# Mutations in a nanobody directed at a ferritin-like protein

The surface covered by the nanobody lay across several helices and adjoining loops of a ferritin-like domain-containing protein from Bacillales. It took in the target's N-terminus and a patch of aliphatic and aromatic side chains, bordered by polar and charged residues.

Target sequence: MALVGELTAIRFYRRLMDMAPNAEHREQIEHAYKDEHKHYRMFAHLYFRLTGRRPDVQPMTVTFATYEEGLKKAFYDEVEAAELYRDTQLLTRSQTIRDIFYEAMTDEMEHAARFSFIYHQL

Starting nanobody sequence: QVQLVEYGGGSVQAGGYLRLSCVASGSIRGILLIGWYRQAPGKERELVASIFLGTSLNYADSVKGRFTISRDNAKNTVYLQMNSLKPEDTAVYYCAAVSLIDDLYTYWGQGTQVTVSS

Co-folded model of the target and the binder:
Amino acid sequence: MALVGELTAIRFYRRLMDMAPNAEHREQIEHAYKDEHKHYRMFAHLYFRLTGRRPDVQPMTVTFATYEEGLKKAFYDEVEAAELYRDTQLLTRSQTIRDIFYEAMTDEMEHAARFSFIYHQL
Amino acid sequence: QVQLVEYGGGSVQAGGYLRLSCVASGSIRGILLIGWYRQAPGKERELVASIFLGTSLNYADSVKGRFTISRDNAKNTVYLQMNSLKPEDTAVYYCAAVSLIDDLYTYWGQGTQVTVSS
């Protein structure tokens, strides 16, 4: 979640795209993949604003055996991230920070919907 | 508001270890960033280690592999375990926290002296 979580998702979704059974599945995962790059940049910029330093974090390894298992894990990861970003947004009156977390939250909710939709097709 | 109190500073020989504690109180649910800064005499204050959004750990290059930041949520305490201490680690160490609730205001502890002798 946040910096580590976004980097982890980038690698994870790259792998899921490579395992996707058709173009529709690949396209839905790719949309989320691109958004995770956007989220990493947003959070990295915030970290720099707060600390004067660029983040130096490493992604975690995600383990799963099948495409179906991986897609299900991606769904749960997205709903958990959405909850975290919503809770963060609600704690501040800073419009700039609220906008950052609102965008991330709503993107993660959208991703969960995309993953649920294509999961149902399997 | 957030109050931060540091503990665990002191004097140690090179190669030794210390553990600093930062006890947080007040409106601590809204902490976006918490970590440790240090300032040696005649030098600028530098970020040593931090926890961003509760999970993303970052370290200055000069302390990687030697220092570990961690958090005990039950005690509202952030720790800095400092191993393999060097004379250049000598500084006043400050705990700092950025509060979401207080519009990104940064709260500082009063600092604790760490002295590493040859």

Nothing here was measured: the structures came from a prediction model, and every effect on binding from its scoring of the interface. Residues are numbered sequentially along each chain, without an antibody numbering scheme.

In the starting design, the binder's CDR1 rested on target Tyr47, Leu50 and Thr51, its CDR2 reached from the target's N-terminus to Pro55 and Asp56, and its CDR3 met target Leu91, Thr92 and Ile97. Each mutant was made from the best design at that point, called the parent, and compared with it. All mutations were in the binder.

## 1. Aspartate in place of Asn58

Asn58, in CDR2, lay against target Tyr47 and Pro55 and hydrogen-bonded to the backbone of Asp56. With aspartate in its place, the mutant was predicted to bind more tightly and became the parent.

Asp58 kept those contacts and added a hydrogen bond to target Tyr47 and a salt bridge with target Arg53, which also bonded to the backbone of binder Tyr59. The carboxylate probably helped by complementing the arginine with almost no change in shape.

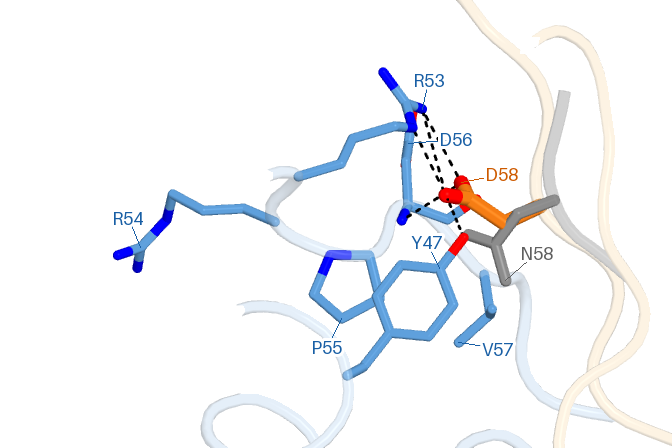
Aspartate (orange) in place of Asn58 (gray), with target residues in blue, including Tyr47, Arg53, Pro55 and Asp56. These views use one predicted model apiece and draw its polar contacts as dashes; a bond that most other predictions lack is treated as absent in the text.

## 2. Alanine in place of Ser56

Ser56 of CDR2 touched target Leu3 and hydrogen-bonded to the backbones of Leu3 and Val4. The alanine mutant ranked lower.

Ala56 still touched Leu3, but both hydrogen bonds disappeared, as did the one from binder Asp58 to target Asp56. The hydroxyl apparently helped fasten CDR2 to the target's main chain.

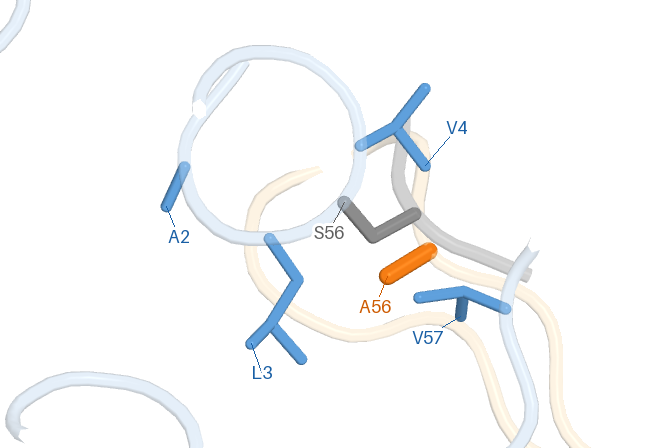
Alanine in place of Ser56, beside target Ala2, Leu3 and Val4.

## 3. Phenylalanine in place of Gly54 and histidine in place of Asp58

Within CDR2, Gly54 had no consistent target contact, whereas Asp58 engaged target Tyr47, Arg53, Pro55 and Asp56. Replacing both brought a large predicted loss.

Phe54 reached target Leu84, but His58 retained only packing against Tyr47. Losing the salt bridge and hydrogen bonds was a plausible cause, although this mutant could not separate that from the effect of the phenylalanine.

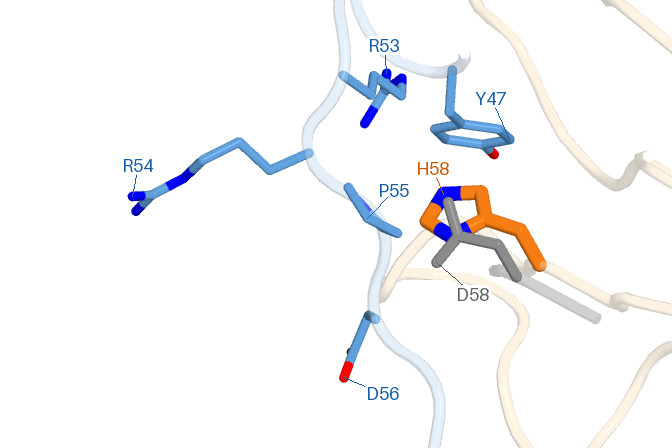
Histidine in place of Asp58, near target Tyr47, Arg53, Pro55 and Asp56.

## 4. Glutamate in place of Ser50

The CDR2 residue Ser50 formed a hydrogen bond with target Tyr47. Glutamate here was far inferior by the score.

Glu50 still bonded to Tyr47 and gained a salt bridge with target Arg53, but the nanobody shifted, losing contacts with target Ala2, Val4 and Thr51. The longer side chain probably could not fit without displacing its neighbours, a cost that the new charge pair did not repay.

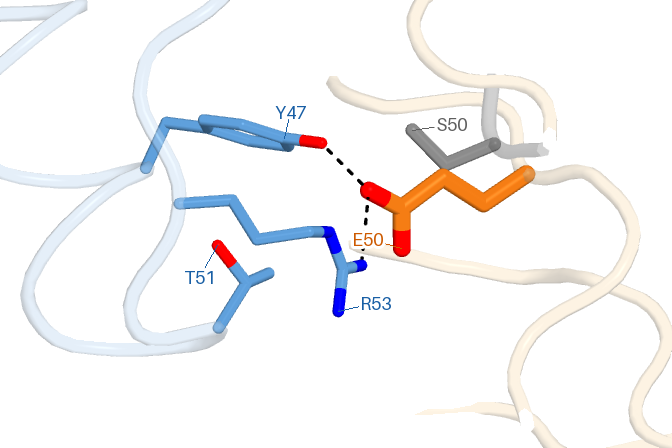
Glutamate in place of Ser50, with target Tyr47, Thr51 and Arg53.

## 5. Leucine in place of Phe52

The ring of Phe52, in CDR2, sat among target Ala2, Leu3, Leu46 and Tyr47. The leucine mutant was predicted to bind more weakly.

Leu52 reached only Ala2 and Leu3, and binder Leu32 and Ile101 parted from target Leu50 and Leu91, respectively. Although hydrophobic, leucine seemed too small to span the gap between the target's N-terminus and the neighbouring helix.

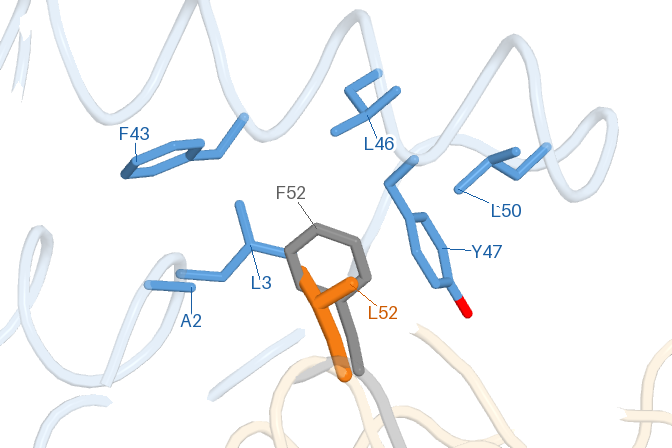
Leucine in place of Phe52, among target Ala2, Leu3, Leu46 and Tyr47.

## 6. Phenylalanine in place of Tyr59

Tyr59 of CDR2 met the target only through a backbone hydrogen bond to Arg53. Phenylalanine, which lacks the ring hydroxyl, ranked lower.

The backbone bond persisted and no other contact changed, so the interface offered no explanation.

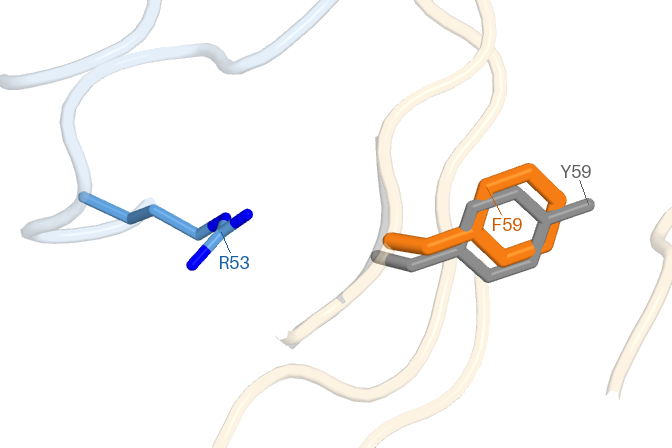
Phenylalanine in place of Tyr59, next to target Arg53.

## 7. Glycine in place of Leu104

In CDR3, Leu104 leaned on target Ile97. Glycine in its place gave a predicted gain and was carried forward.

Gly104 only grazed target Thr92 and Ile97. Elsewhere, binder Leu32, Leu47 and Val98 gained contacts with target Phe101, Arg53 and Leu50, respectively, while some contacts with target Leu3, Leu46 and Leu91 lapsed. Removing the side chain may have let CDR3 and its surroundings settle more favorably.

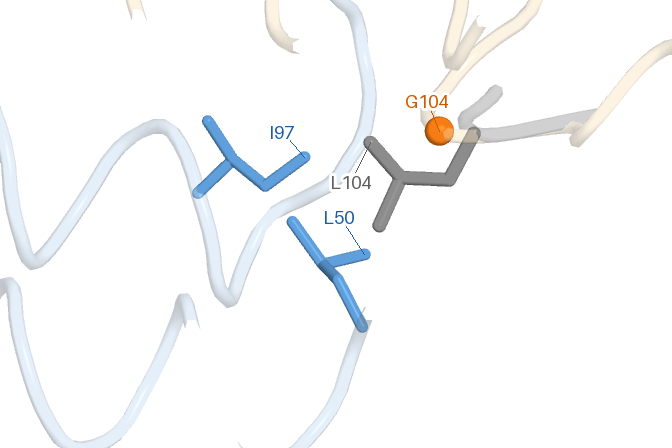
Glycine in place of Leu104, near target Leu50 and Ile97.

## 8. Glycine in place of both Ser50 and Leu100

Ser50 of CDR2 bonded to target Tyr47. Leu100 of CDR3 nestled among target Thr88, Leu91, Thr92 and Ile97, its backbone bonded to Thr92. The double mutant was much less likely to bind, by the model.

No reliable binding arrangement emerged. The glycines removed a hydroxyl and a hydrophobic side chain and presumably loosened both loops, but the loss could not be assigned to either mutation.

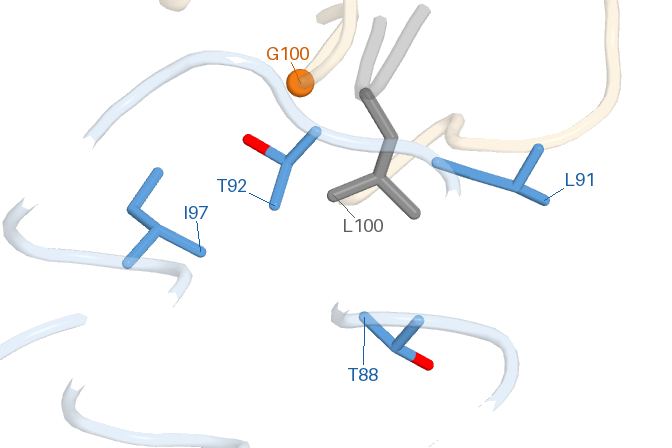
Glycine in place of Leu100, with target Thr88, Leu91, Thr92 and Ile97.

## 9. Tyrosine in place of Leu33 and threonine in place of Leu53

Leu33 of CDR1 contacted target Tyr47 and Leu50, while Leu53 of CDR2 contacted target Ala2, Leu84 and Phe101. This mutant ranked far below the parent.

The model could not place it with confidence. Tyrosine may have crowded the helix, or threonine may have been too short and polar for its hydrophobic surroundings; neither effect was isolated.

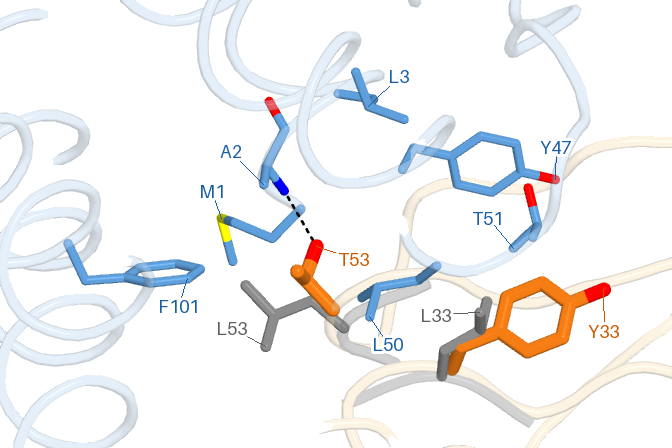
Tyrosine in place of Leu33 and threonine in place of Leu53, near target Ala2, Tyr47, Leu50 and Phe101.

## 10. Glutamine in place of Leu33 and tyrosine in place of Leu53

The same leucines were replaced, Leu33 from against target Tyr47 and Leu50, and Leu53 from among target Ala2, Leu84 and Phe101. This combination was superior by the score and became the parent.

Gln33 touched target Thr51. Tyr53 spread across target Met1, Ala2, Tyr85, Thr88 and Phe101, hydrogen-bonding to Thr88 and the backbone of Leu84. Fuller occupation of this largely hydrophobic site may have contributed, but the gain belonged to the two mutations jointly.

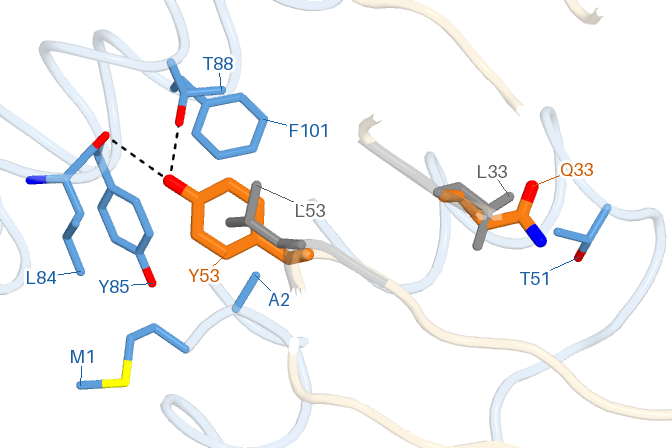
Glutamine in place of Leu33 and tyrosine in place of Leu53, with target Thr51, Leu84, Tyr85, Thr88 and Phe101.

## 11. Tyrosine in place of Leu100

Leu100 of CDR3 occupied the space among target Thr88, Leu91, Thr92 and Ile97. A large predicted loss followed its replacement with tyrosine.

The resulting complex was too uncertain for contacts to be assigned. A space that accommodated leucine may have been unable to accept a longer, rigid ring with a polar tip.

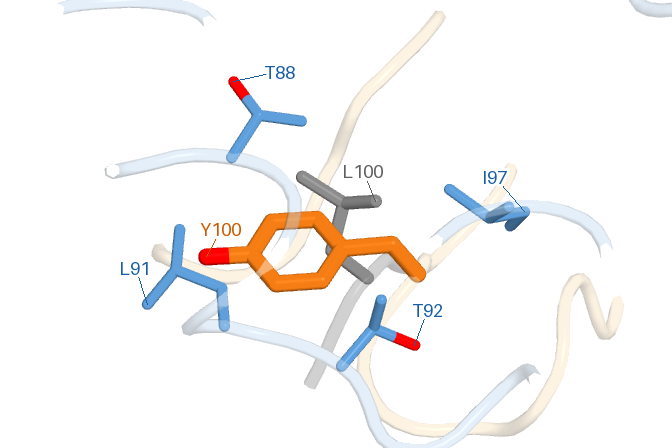
Tyrosine in place of Leu100, overlaid on the parent's pose beside target Thr88, Leu91, Thr92 and Ile97.

## 12. Aspartate in place of Thr55

Thr55, in CDR2, hydrogen-bonded to the backbone of target Met1. The aspartate mutant was predicted to bind much more weakly.

Its position on the target was unresolved. A carboxylate cannot donate a hydrogen bond as a hydroxyl can, which may have mattered, though a change in loop shape was also possible.

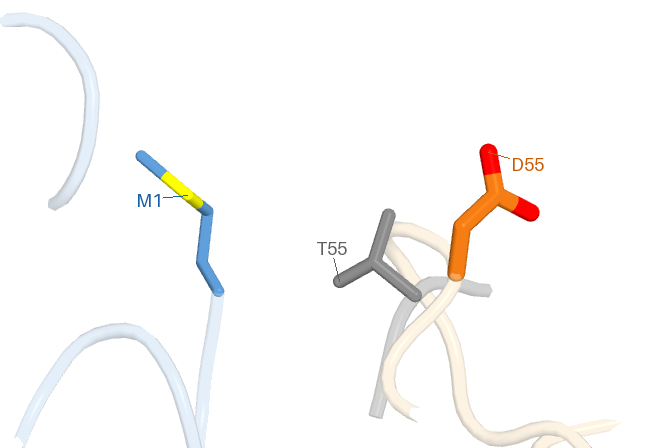
Aspartate in place of Thr55, overlaid on the parent's pose next to target Met1.

## 13. Histidine in place of Asp58

This time Asp58 was replaced alone. It had touched target Pro55, hydrogen-bonded to Tyr47 and Asp56, and paired with Arg53. The mutant ranked far lower.

No dependable pose was found. Histidine was thus unfavorable even without phenylalanine at position 54, probably because its bulkier, mostly neutral ring could not reproduce the carboxylate's interactions.

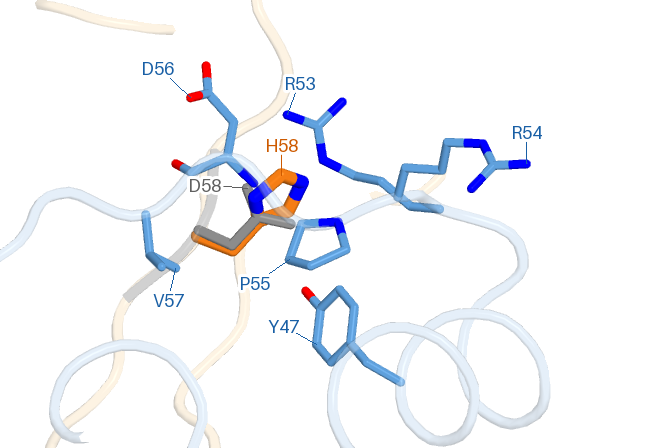
Histidine in place of Asp58, overlaid on the parent's pose near target Tyr47, Arg53, Pro55 and Asp56.

## 14. Tyrosine in place of Phe52 and phenylalanine in place of Tyr53

These mutations moved a hydroxyl between adjacent CDR2 rings. Phe52 had touched target Ala2, Leu3 and Tyr47, while Tyr53 had filled the site beside target Phe101, bonding to Leu84 and Thr88. By the score, the exchange was far inferior.

The model settled on no convincing complex. Either the added hydroxyl or the missing one could have been responsible.

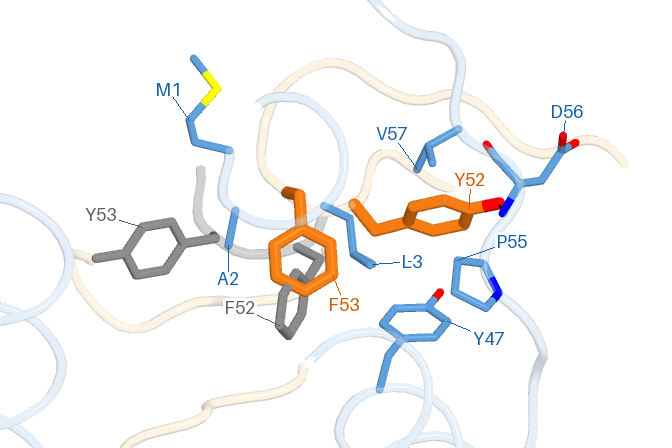
Tyrosine in place of Phe52 and phenylalanine in place of Tyr53, with target Met1, Ala2, Leu3 and Tyr47.

## 15. Tyrosine in place of Phe52

Here only Phe52 was changed, at its seat against target Ala2, Leu3 and Tyr47. The model judged the mutant much less likely to bind.

Again the placement was unreliable, so this mutation sufficed for a large predicted loss without any change at position 53. Since leucine had also ranked lower, the site appeared to suit a phenyl ring closely, with little tolerance for a buried hydroxyl.

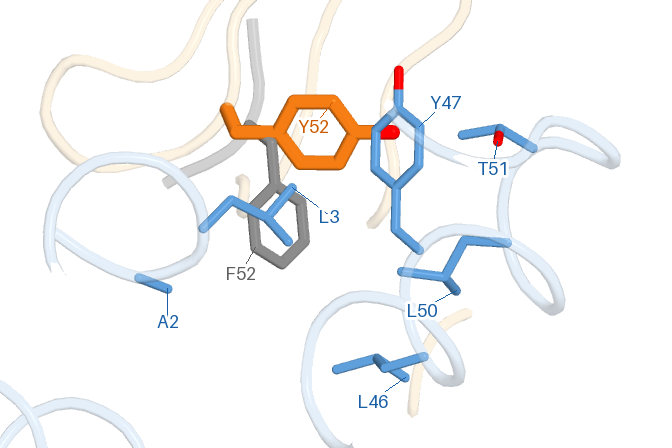
Tyrosine in place of Phe52, overlaid on the parent's pose among target Ala2, Leu3, Leu46 and Tyr47.

## 16. Isoleucine in place of Val98

Val98 of CDR3 rested against target Leu50. Isoleucine, larger by one methylene group, produced a large predicted loss.

Ile98 still touched Leu50, but binder Gln33 and Leu47 separated from target Thr51, and binder Ser50 lost its packing against target Tyr47. The extra bulk may have wedged the neighbouring surfaces apart.

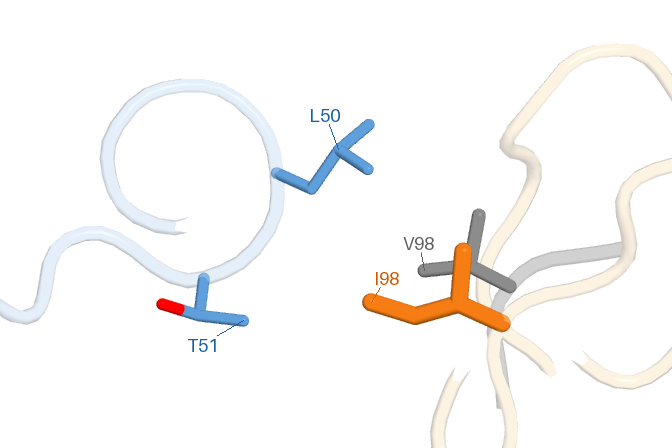
Isoleucine in place of Val98, beside target Leu50 and Thr51.

## 17. Methionine in place of Tyr53

Tyr53 of CDR2 contacted target Met1, Ala2, Tyr85, Thr88 and Phe101, with hydrogen bonds to Leu84 and Thr88. The methionine mutant ranked about level with the parent, which was retained.

Met53 lay against target Ala2, Leu84, Thr88 and Phe101 without those bonds. This suggested that reach and hydrophobic packing mattered more here than the tyrosine hydroxyl.

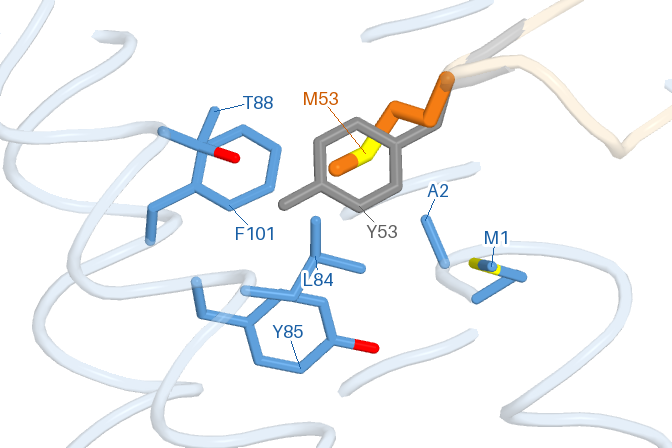
Methionine in place of Tyr53, among target Ala2, Leu84, Thr88 and Phe101.

## 18. Leucine in place of Tyr53 and asparagine in place of Asp58

Two CDR2 positions returned to their starting residues. Tyr53 had reached from target Met1 to Thr88, and Asp58 had bonded to target Tyr47, Arg53 and Asp56. Much weaker binding was predicted.

Leu53 touched only target Ala2, Leu84 and Phe101, while Asn58 lacked the salt bridge and the hydrogen bond to Tyr47. The first mutant implicated the lost charge as part of the cause, but leucine's share remained unknown.

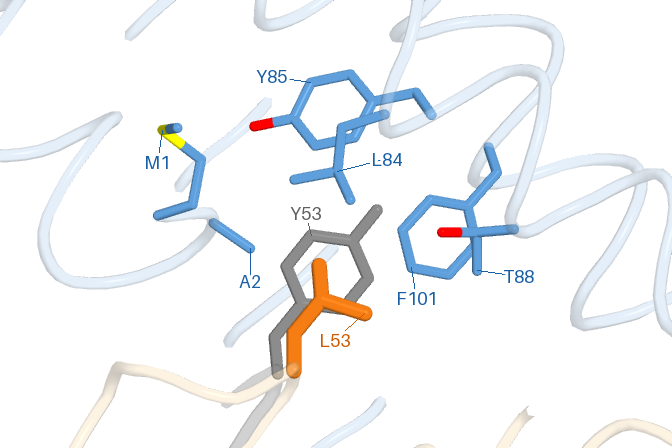
Leucine in place of Tyr53, with target Ala2, Leu84, Tyr85, Thr88 and Phe101.

## 19. Isoleucine in place of Asp103

Asp103 of CDR3 formed a salt bridge with target Arg93 and hydrogen bonds to that residue's backbone and to target Thr92. With isoleucine there, the mutant ranked far lower.

Its binding geometry could not be established. A nonpolar side chain can make none of these bonds, and their absence probably left CDR3 poorly attached to this target loop.

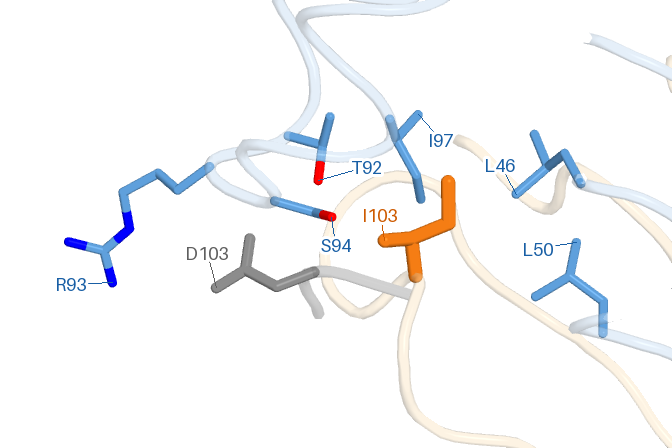
Isoleucine in place of Asp103, overlaid on the parent's pose near target Thr92, Arg93 and Ser94.

## The final design and the target's preferences

The best design was mutant 10, which carried glutamine in place of Leu33, tyrosine in place of Leu53, aspartate in place of Asn58 and glycine in place of Leu104. It ranked far higher than the starting nanobody, and its interface was predicted with confidence.

Final nanobody sequence: QVQLVEYGGGSVQAGGYLRLSCVASGSIRGILQIGWYRQAPGKERELVASIFYGTSLDYADSVKGRFTISRDNAKNTVYLQMNSLKPEDTAVYYCAAVSLIDDGYTYWGQGTQVTVSS

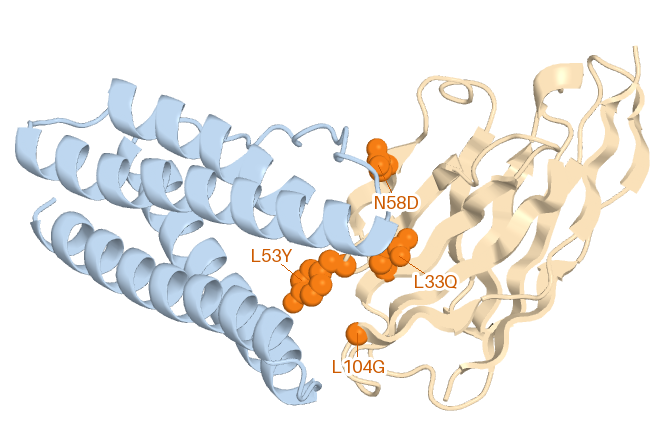
The final complex, with the target pale blue, the binder pale orange and the side chains that differ from the start as orange spheres.

The predictions favored a hydrophobic centre supplied by CDR2 and CDR3. At binder position 52, phenylalanine was preferred to leucine or tyrosine. Position 53 accepted either tyrosine or methionine, both long enough to reach target Thr88, and position 100 was best served by leucine. Glycine was preferred to leucine at position 104, whereas glutamine at 33 was supported only in combination with the change at 53.

Around that centre, the model favored acidic residues facing the target's arginines, with binder Asp58 at target Arg53 and binder Asp103 at target Arg93. It also favored small hydroxyl-bearing side chains, with binder Ser50 bonded to target Tyr47, and binder Thr55 and Ser56 to the target's N-terminal backbone. Binder Tyr59 was better retained, for reasons that remained unclear. By these predictions, a design should avoid removing those polar groups or adding bulk at positions 50, 52, 98 and 100, even where a larger residue offers a new salt bridge.